What makes an antibody suit the SCP2 sterol-binding domain-containing protein from Nocardia?

The target is the SCP2 sterol-binding domain-containing protein from Nocardia, possibly one domain of it: MTRTLVLHAIFAEMPLRLLGDRVSGVESVVCWRIGQPQQVWTVTVAGAACTVHEGNSTVRPTVTLELETVPFLRMIAGQVGGMALMTTGRLRIKGSLTAARKIEDWFARD
The starting antibody, heavy chain (HC) and light chain (LC), each numbered sequentially: VH: EVQLLESGGDLIQPGGSLRLSCAASGVTLSKHAMSWVRQAPGKGLEWVSIILVKGITYYADSVKGRFTISRDNSKNTLYLQMHSLRAEDTAVYYCARNTEDNYIDVWGKGTTVTVSS VL: DIVMTQSPSFLSASVGDRVTITCRASQGIKSKLAWYQQKPGKAPKLLIQAASKLQSGVPSRFSGSGSGTEFTLTISSLQPEDFATYYCQQYDNILWTFGQGTKVEIK

Modelled complex:
Amino acid sequence: MTRTLVLHAIFAEMPLRLLGDRVSGVESVVCWRIGQPQQVWTVTVAGAACTVHEGNSTVRPTVTLELETVPFLRMIAGQVGGMALMTTGRLRIKGSLTAARKIEDWFARD
Amino acid sequence: EVQLLESGGDLIQPGGSLRLSCAASGVTLSKHAMSWVRQAPGKGLEWVSIILVKGITYYADSVKGRFTISRDNSKNTLYLQMHSLRAEDTAVYYCARNTEDNYIDVWGKGTTVTVSS
Amino acid sequence: DIVMTQSPSFLSASVGDRVTITCRASQGIKSKLAWYQQKPGKAPKLLIQAASKLQSGVPSRFSGSGSGTEFTLTISSLQPEDFATYYCQQYDNILWTFGQGTKVEIK
């Protein structure tokens, strides 16, 4: 499976992942910029709804997360934390650090 | 073996300025987040500042606007520039290396700053 | 800021005693908690990372447990070299914070 197909699969599944846990009170627009060349994904969480689309946000995102594909996959798999990626320079965060910290909970498993 | 050695601590009057240095050996400083942590006499540990691998900096509210963390990669040295010093800045200042998971695994020996009239 | 509160602040114990120190976080920090030991006039030394993972070279009588907001450091049989001050520290938030310390003295 190519990196492009893997990213599409992950982001297509993301609305289901967020519905399986608490999302009340979370309102954010999260822009992901992954890999070289960059693939751009926008995740919008409002109320109990989560929507995902490929491409830039039409509004100013709450936070933009920029990282290479392998670090992203390791983070999704729970092998490395987002804060550790940021402090080591493998993840660039623009915008709300508070929102960024909450995103780690998106990938937690039971 | 990783070693961190602080210097530049001194006795200084309130309102003064001082620059602390931390020379590193056995590690390339630019590959790690690096912190300053201080300890007032008879008191506990207080985190002061961090510089991240990509150069982004954060400060405790108590020092924000007065202290600047920086590093010189060619000298493998971390700095803390302190301005507008106050009596409550009196402490031993430790240079510290943050691991990739962000806990501190290496501490320097400390350098003492005394702010007194 | 995440406030870290240690209990007790001061503890008097005898060699051979089991010692337990607690650390409470004002909000959840998962297991991102470290314990440090500091002897008078010395820099702190890392004992435990990730709440329960012993650092290499640290005696097995030291152990840590907990997650979320409640954490403990246990010394199963206190030795003379263990009389020191112990600090917890959270590293879940970039604005790192320490507990106020627990001084362990000989009875």
């Amino acid at each position: 499976m190519t990196r492009t197909l893997v990213l599409h699969a992950i982001f297509a599944e993301m609305p289901l992942r967020l519905l399986g846990d608490r999302v009340s009170g979370v309102e954010s627009v999260v822009c992901w910029r992954i890999g070289q060349p960059q693939q751009v994904w926008t995740v919008t969480v409002a109320g109990a709804a989560c929507t995902v689309h490929e491409g830039n946000s039409t509004v100013r995102p709450t936070v933009t997360l920029e990282l290479e594909t392998v670090p992203f996959l390791r983070m999704i798999a729970g092998q490395v934390g987002g804060m550790a990626l940021m402090t080591t320079g493998r993840l660039r965060i623009k915008g709300s650090l508070t929102a960024a910290r909450k995103i780690e909970d998106w990938f937690a498993r039971d | 073996e990783v070693q961190l050695l602080e210097s530049g601590g001194d006795l200084i009057q309130p309102g003064g300025s001082l620059r602390l240095s931390c020379a590193a050996s056995g590690v390339t400083l630019s590959k790690h987040a690096m912190s300053w942590v201080r300890q007032a006499p008879g008191k506990g540990l207080e985190w002061v500042s961090i510089i991240l691998v990509k150069g982004i900096t954060y400060y405790a509210d108590s020092v924000k606007g007065r202290f600047t963390i920086s590093r010189d990669n060619s000298k493998n040295t971390l700095y803390l520039q302190m301005h507008s010093l106050r009596a409550e800045d009196t402490a031993v200042y430790y240079c510290a290396r943050n691991t990739e998971d962000n806990y501190i695994d290496v501490w320097g020996k400390g350098t003492t700053v005394t702010v007194s009239s | 800021d995440i406030v870290m509160t240690q209990s007790p602040s001061f503890l008097s114990a005898s060699v051979g005693d089991r010692v337990t120190i607690t650390c409470r976080a004002s909000q959840g920090i998962k297991s991102k908690l470290a314990w440090y030991q500091q002897k008078p006039g010395k820099a702190p030394k890392l004992l435990i990372q990730a709440a329960s993972k012993l650092q290499s070279g640290v005696p097995s009588r030291f152990s840590g447990s907990g997650s979320g907001t409640e954490f403990t450091l246990t010394i199963s049989s206190l030795q003379p070299e263990d009389f020191a001050t112990y600090y917890c520290q959270q590293y879940d938030n970039i604005l790192w914070t320490f507990g106020q310390g627990t001084k362990v003295e000989i009875k």
Structures and outcomes alike are computed from a modelled interface, not measured, so whether any of these antibodies really binds is unknown.

Problem: In the starting antibody, Glu100 sits in the third CDR loop of HC. The model gives no dependable placement on the target, so its contacts are unknown. I hope you don't mind my asking, but does p.Glu100Leu in HC reduce how well the binder holds onto the target?

Solution: Yes, the predicted hold is plainly reduced, and the starting antibody remains the incumbent. Leu100 has no dependable placement either, so no contact explains the result. The mutation does replace a negative charge with a greasy side chain, which may suit this position less well.

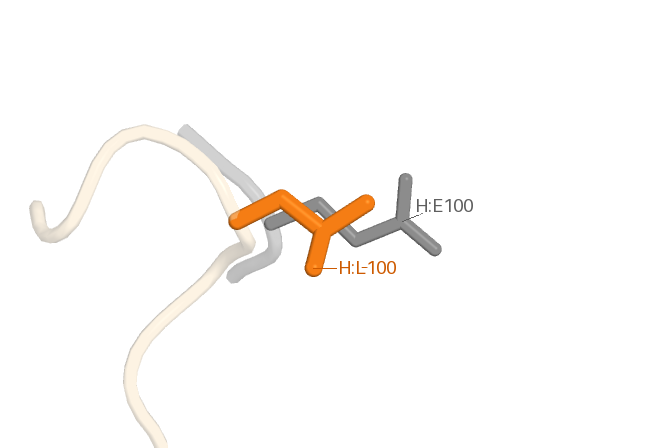
Close-up of p.Glu100Leu in HC, the old binder laid onto the new pose, with the old side chain gray and the new one orange; target residues would be blue, but none is close enough to be drawn. In every panel, a dashed line is a polar contact in that particular model; only those that persist from model to model count as bonds in the text.

Problem: Gln27 lies in the first CDR loop of LC, and its contacts in the incumbent are equally unknown. Can you tell me whether p.Gln27Glu in LC improves or worsens binding to the target?

Solution: It improves it, by a plain margin in the prediction, and the variant becomes the incumbent. Glu27 now forms a salt bridge with the target's Arg101. The likely reason is charge: Glu is negative where Gln is neutral, and Arg is positive.

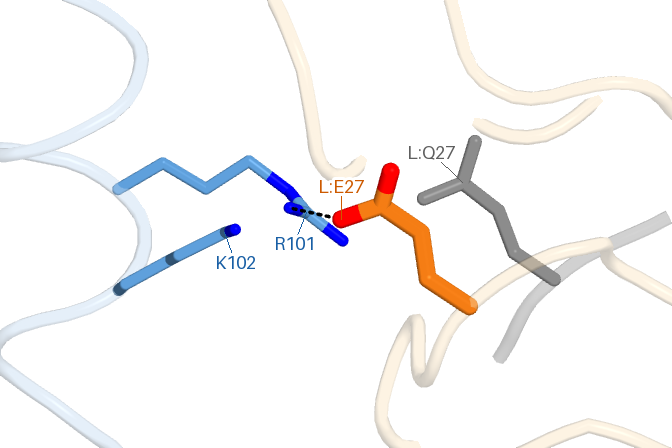
Close-up of p.Gln27Glu in LC, with the target's Arg101 and Lys102.

Problem: Tyr58, in the second CDR loop of HC, packs against the target's Leu97. Is p.Tyr58His in HC expected to increase the affinity of the binder for the target?

Solution: No; a plain decrease is expected, and the incumbent keeps Tyr58. The variant has no dependable pose, so its contacts cannot be read. His is smaller and more polar than Tyr, and probably makes a poorer partner for a greasy Leu.

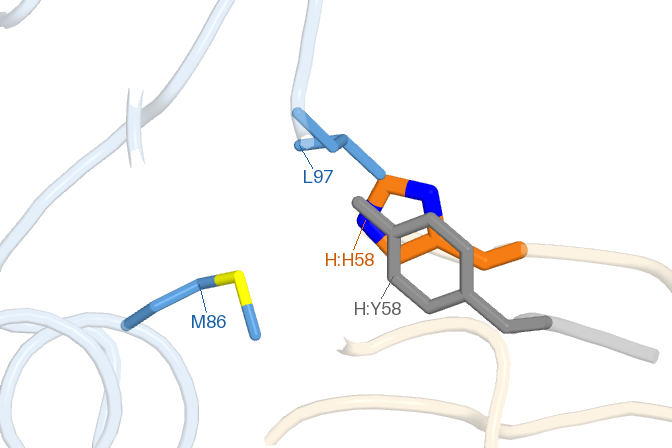
Close-up of p.Tyr58His in HC, with the target's Met86 and Leu97.

Problem: Lys54, in the same HC loop, rests against the target's Gly89, and its side chain hydrogen-bonds to that residue's backbone. Does p.Lys54Ser in HC reduce how well the binder holds onto the target?

Solution: Yes, the hold is predicted to be plainly weaker, and Lys54 stays. Ser54 cannot be placed with confidence. Its side chain is much shorter than that of Lys, so it may fail to reach Gly89.

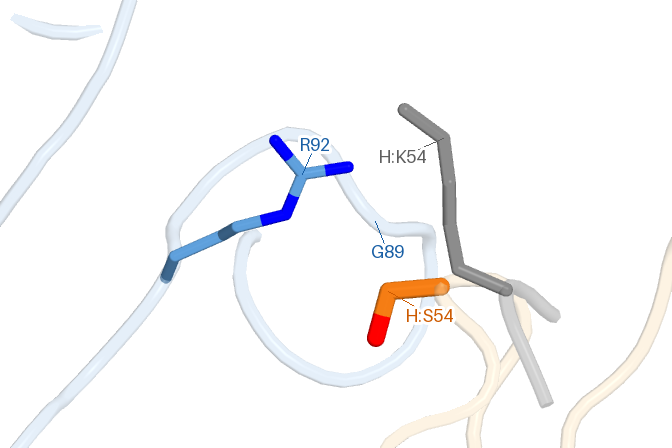
Close-up of p.Lys54Ser in HC, with the target's Gly89 and Arg92.

Problem: Leu52, in the second CDR loop of HC, packs on the target's Met86 and Thr87. Gly28, in the first CDR loop of LC, hydrogen-bonds through its own backbone to the target's Arg101. Does p.Leu52Tyr in HC/p.Gly28Asp in LC improve or worsen binding?

Solution: It worsens it, and the predicted loss is large. The incumbent is unchanged. No dependable pose shows what Tyr52 or Asp28 touches, and the pair was not separated. One possibility is that the bulky Tyr ring does not fit where Leu did.

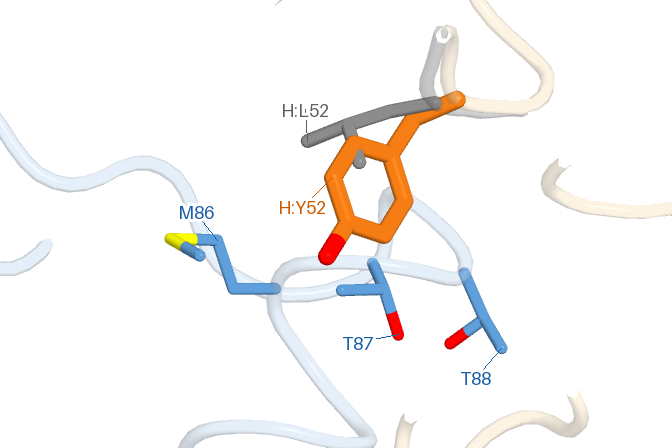
Close-up of p.Leu52Tyr in HC, the variant laid onto the earlier design's pose, with the target's Met86, Thr87 and Thr88.

Problem: Take Leu52 of HC on its own, packed on the target's Met86 and Thr87. Is p.Leu52Gly in HC expected to increase affinity?

Solution: No; a plain decrease is expected, and Leu52 stays in the incumbent. The new pose is too uncertain to show contacts. Gly has no side chain beyond a hydrogen, so the packing Leu52 provided is probably lost.

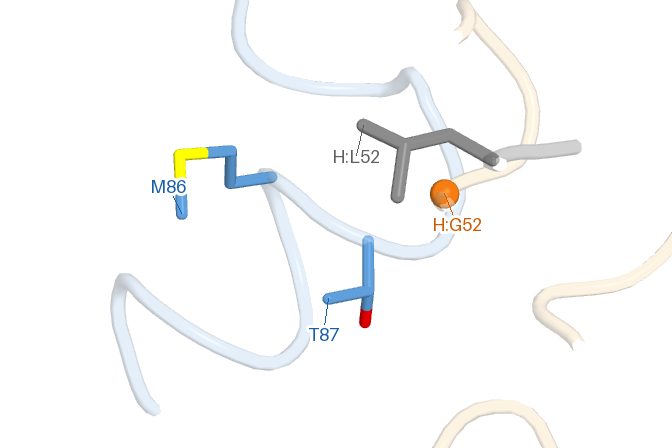
Close-up of p.Leu52Gly in HC, with the target's Met86 and Thr87.

Problem: Leu52 of HC packs on the target's Met86 and Thr87, while Glu100 of HC packs on the target's Thr88. Would p.Leu52Phe/p.Glu100Arg in HC reduce the binder's hold on the target?

Solution: Yes, by a large margin in the prediction, and neither mutation is carried forward. Neither new residue has a confident placement. Phe52 adds bulk and Arg100 reverses a charge; either could be at fault, and this variant cannot say which.

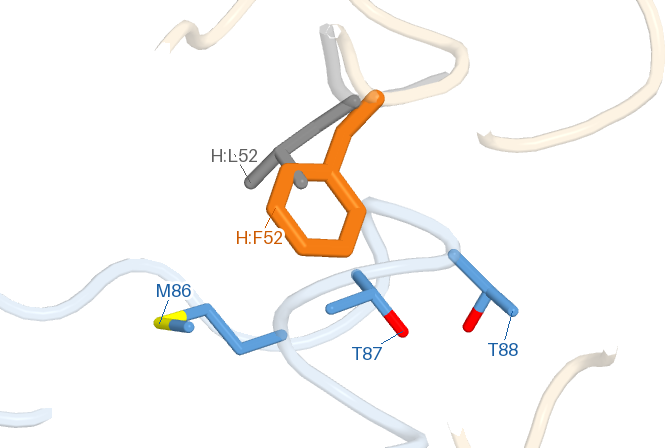
Close-up of p.Leu52Phe in HC, the variant laid onto the earlier design's pose, with the target's Met86, Thr87 and Thr88.

Problem: Now keep Glu100 and change only Leu52, which packs on the target's Met86 and Thr87. Can you tell me whether p.Leu52Phe in HC improves or worsens binding?

Solution: It worsens it, again with a large predicted loss, and the incumbent stands. Phe52 alone is therefore enough for a large drop, while the effect of Arg100 remains open. No reliable contacts are seen, but the size of the aromatic ring is a likely obstacle.

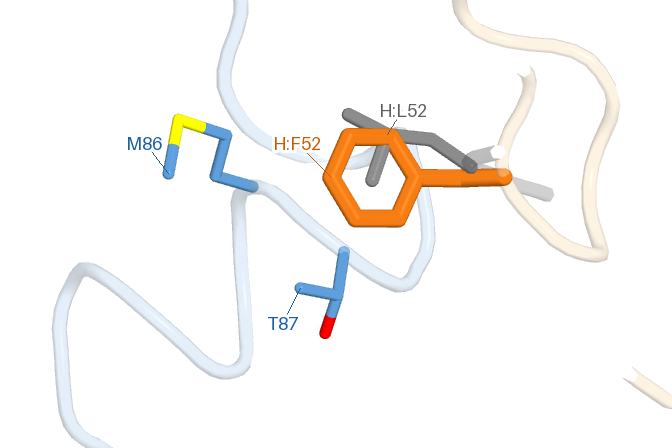
Close-up of p.Leu52Phe in HC, with the target's Met86 and Thr87.

Problem: Ile56, in the second CDR loop of HC, has no steady contact with the target. Asn93, in the third CDR loop of LC, packs on the target's Arg101. Is p.Ile56Gln in HC/p.Asn93Ser in LC expected to increase affinity?

Solution: Yes, a large increase is expected, and both mutations enter the incumbent. The side chain of Gln56 hydrogen-bonds to the backbone of the target's Ile93, whereas Ser93 makes only marginal contact with Met83 and Arg101. Elsewhere, HC Tyr58 gains packing on Met86, and HC Glu100 gains packing on Ala84 and a backbone hydrogen bond to Thr87. There are losses too: HC Asn102 gives up hydrogen bonds to Met83 and Thr87, and LC Lys32 its salt bridge with Glu104. A polar Gln can form a hydrogen bond that the Ile side chain cannot, which may help, but the two mutations were not tested apart.

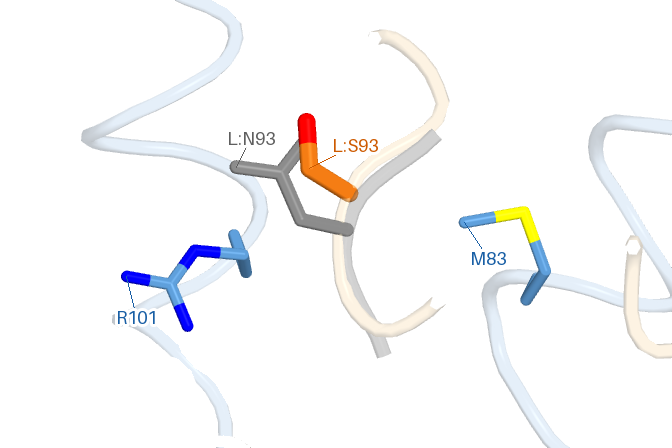
Close-up of p.Asn93Ser in LC, with the target's Met83 and Arg101.

Problem: Asn102, in the third CDR loop of HC, packs on the target's Met83 and Thr87. Does p.Asn102Tyr in HC reduce how well the binder holds on?

Solution: Yes, the predicted reduction is large, and Asn102 is kept. Tyr102 has no dependable placement. Tyr is far larger than Asn, so crowding is a reasonable guess.

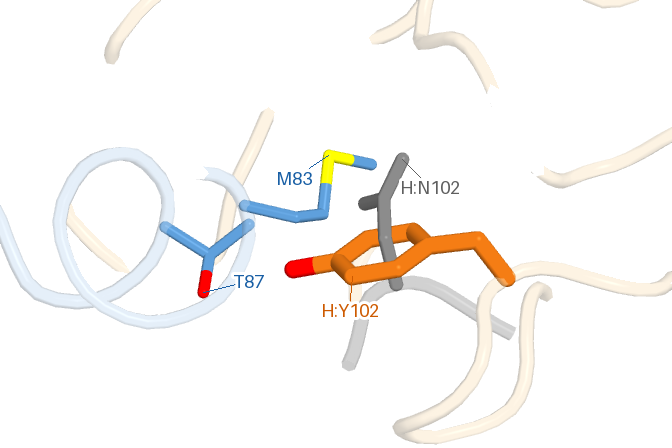
Close-up of p.Asn102Tyr in HC, with the target's Met83 and Thr87.

Problem: Val53 of HC packs on the target's Thr87 and Thr88 and shares a backbone-to-backbone hydrogen bond with Thr87. Tyr58, in the same loop, packs on Met86 and Leu97. Does p.Val53Leu/p.Tyr58Asp in HC improve or worsen binding?

Solution: It worsens it, with a large predicted loss, so the incumbent keeps both residues. Leu53 packs only on Thr88, without the backbone bond, and Asp58 merely grazes Leu97. LC Lys30 also loses a salt bridge with Glu104, and LC Leu95 its packing on Leu97. A small, charged Asp probably suits the greasy Met86 and Leu97 poorly, though the share owed to Leu53 is unknown.

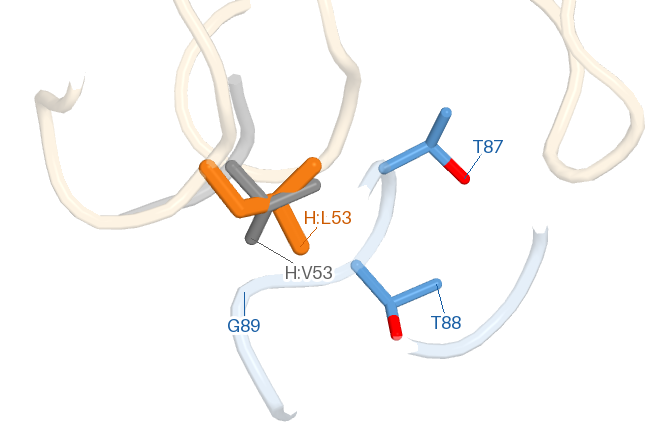
Close-up of p.Val53Leu in HC, with the target's Thr87, Thr88 and Gly89.

Problem: In the current incumbent, Leu52 of HC packs on the target's Met86. Is p.Leu52Thr in HC expected to increase affinity?

Solution: Yes, a plain increase is expected, and Thr52 joins the incumbent. It packs on both Met86 and Thr87. HC Gln56 now bonds to the backbone of Gly89 instead of Ile93, and the side chain of HC Tyr58 bonds to the backbone of Ile93. HC Val53 loses its packing on Thr87. Thr is compact yet still has a side chain to pack with, which may be why it fares better than Gly, Phe or Tyr did here in the earlier backgrounds.

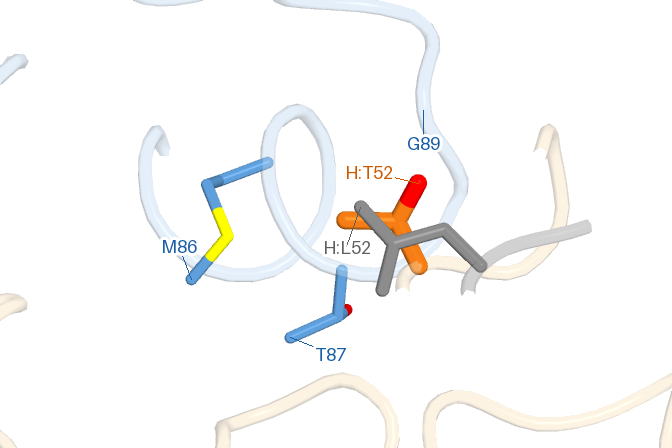
Close-up of p.Leu52Thr in HC, with the target's Met86, Thr87 and Gly89.

Problem: Gly28 of LC makes a hydrogen bond from its backbone to the target's Lys102, and Ser93 of LC lightly touches Met83, Arg101 and Lys102. Does p.Gly28Leu/p.Ser93Trp in LC reduce the hold on the target?

Solution: Yes, it is predicted to be plainly reduced, and the incumbent is retained. Yet Trp93 packs on Met83, Ile93, Ala100 and Arg101, and bonds to the backbone of Leu97. Leu28's backbone bond moves to Arg101, as LC Asp92 trades Lys102 for a salt bridge with Arg101. Added contact does not guarantee a predicted gain; the lost salt bridge between LC Lys32 and Glu104 may be part of the cost.

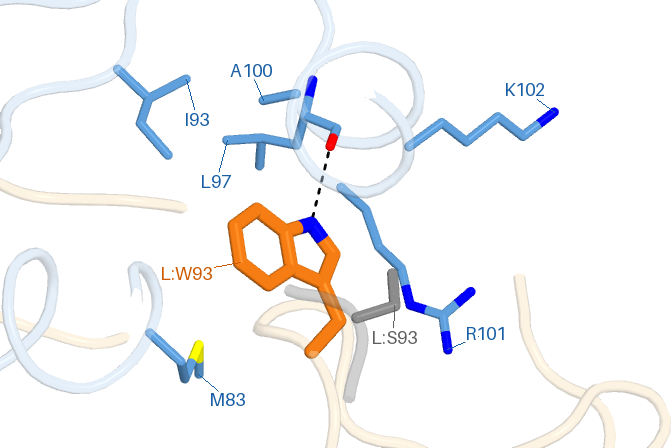
Close-up of p.Ser93Trp in LC, with the target's Met83, Ile93, Leu97, Ala100, Arg101 and Lys102.

Problem: Tyr58 of HC packs on the target's Met86, Ile93 and Leu97, and its side chain bonds to the backbone of Ile93. Ser93 of LC has only light contact with Met83, Arg101 and Lys102. Can you tell me whether p.Tyr58Thr in HC/p.Ser93Asp in LC improves or worsens binding?

Solution: It worsens it, by a large predicted margin, and neither mutation is kept. The pose shifts. Thr58 just brushes Leu97, while Asp93 packs on Arg101. HC Gln56 loses its bond and packing at Gly89. Thr lacks the broad aromatic ring of Tyr, a likely weakness, but the pair leaves the blame undivided.

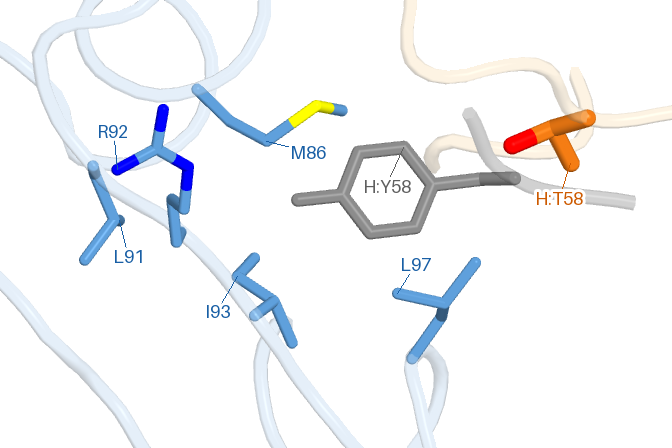
Close-up of p.Tyr58Thr in HC, with the target's Met86, Leu91, Arg92, Ile93 and Leu97.

Problem: Asp101, in the third CDR loop of HC, makes slight contact with the target's Met83. Is p.Asp101Glu in HC expected to increase affinity?

Solution: No; no real change is expected, and the incumbent keeps Asp101. Glu101 has the same slight contact with Met83. Both residues carry a negative charge and differ modestly in length, which fits a neutral result.

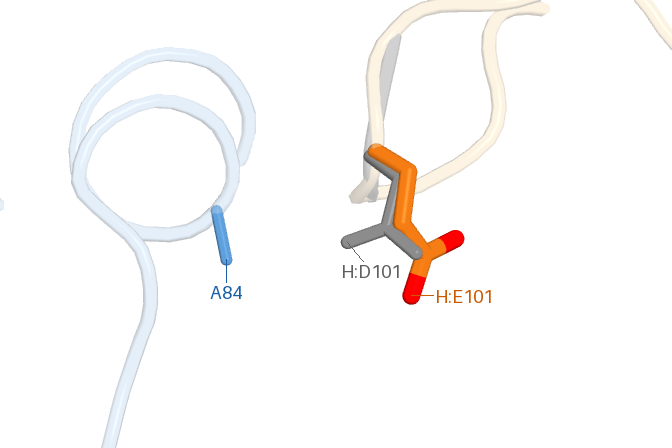
Close-up of p.Asp101Glu in HC, with the target's Ala84.

The overall best is therefore the incumbent carrying p.Leu52Thr/p.Ile56Gln in HC and p.Gln27Glu/p.Asn93Ser in LC, predicted to bind far better than the starting antibody: VH: EVQLLESGGDLIQPGGSLRLSCAASGVTLSKHAMSWVRQAPGKGLEWVSIITVKGQTYYADSVKGRFTISRDNSKNTLYLQMHSLRAEDTAVYYCARNTEDNYIDVWGKGTTVTVSS VL: DIVMTQSPSFLSASVGDRVTITCRASEGIKSKLAWYQQKPGKAPKLLIQAASKLQSGVPSRFSGSGSGTEFTLTISSLQPEDFATYYCQQYDSILWTFGQGTKVEIK

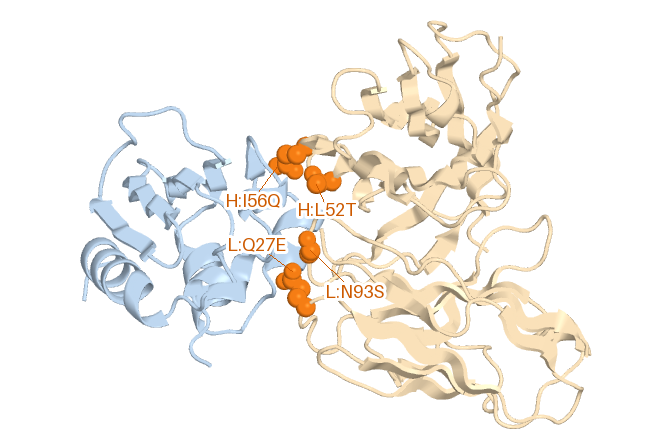
The whole final complex, target pale blue and binder pale orange, with the side chains that differ from the start as orange spheres.

What, then, does this target want from a binder? On HC, the predictions favor a compact side chain at 52, against Met86 and Thr87: Thr does best, while Gly and Phe are poor, as is Tyr in its one paired trial. They favor Tyr at 58, beside Met86, Ile93 and Leu97; His is worse alone, and Asp and Thr fare badly in pairs. Lys54 and Asn102 are best left alone, given the predicted losses with Ser and Tyr. Gln56 reaches the backbone of Gly89, though its benefit was never separated from that of LC Ser93. Glu100 is worth keeping, since Leu is worse there; Arg was tried only alongside a harmful change.

On LC, the predictions favor charges that match the target's. Glu27 and Asp92 face the positive Lys102, while Lys30 and Lys32 face the negative Asp105 and Glu104. Ile94 and Leu95 supply greasy packing around Leu97. Small residues at 28 and 93 look safest, with some doubt, because every change there came with another. Above all, the predictions favor avoiding bulky aromatics at HC 52 and 102, and they give no reason to assume that more contact means tighter predicted binding.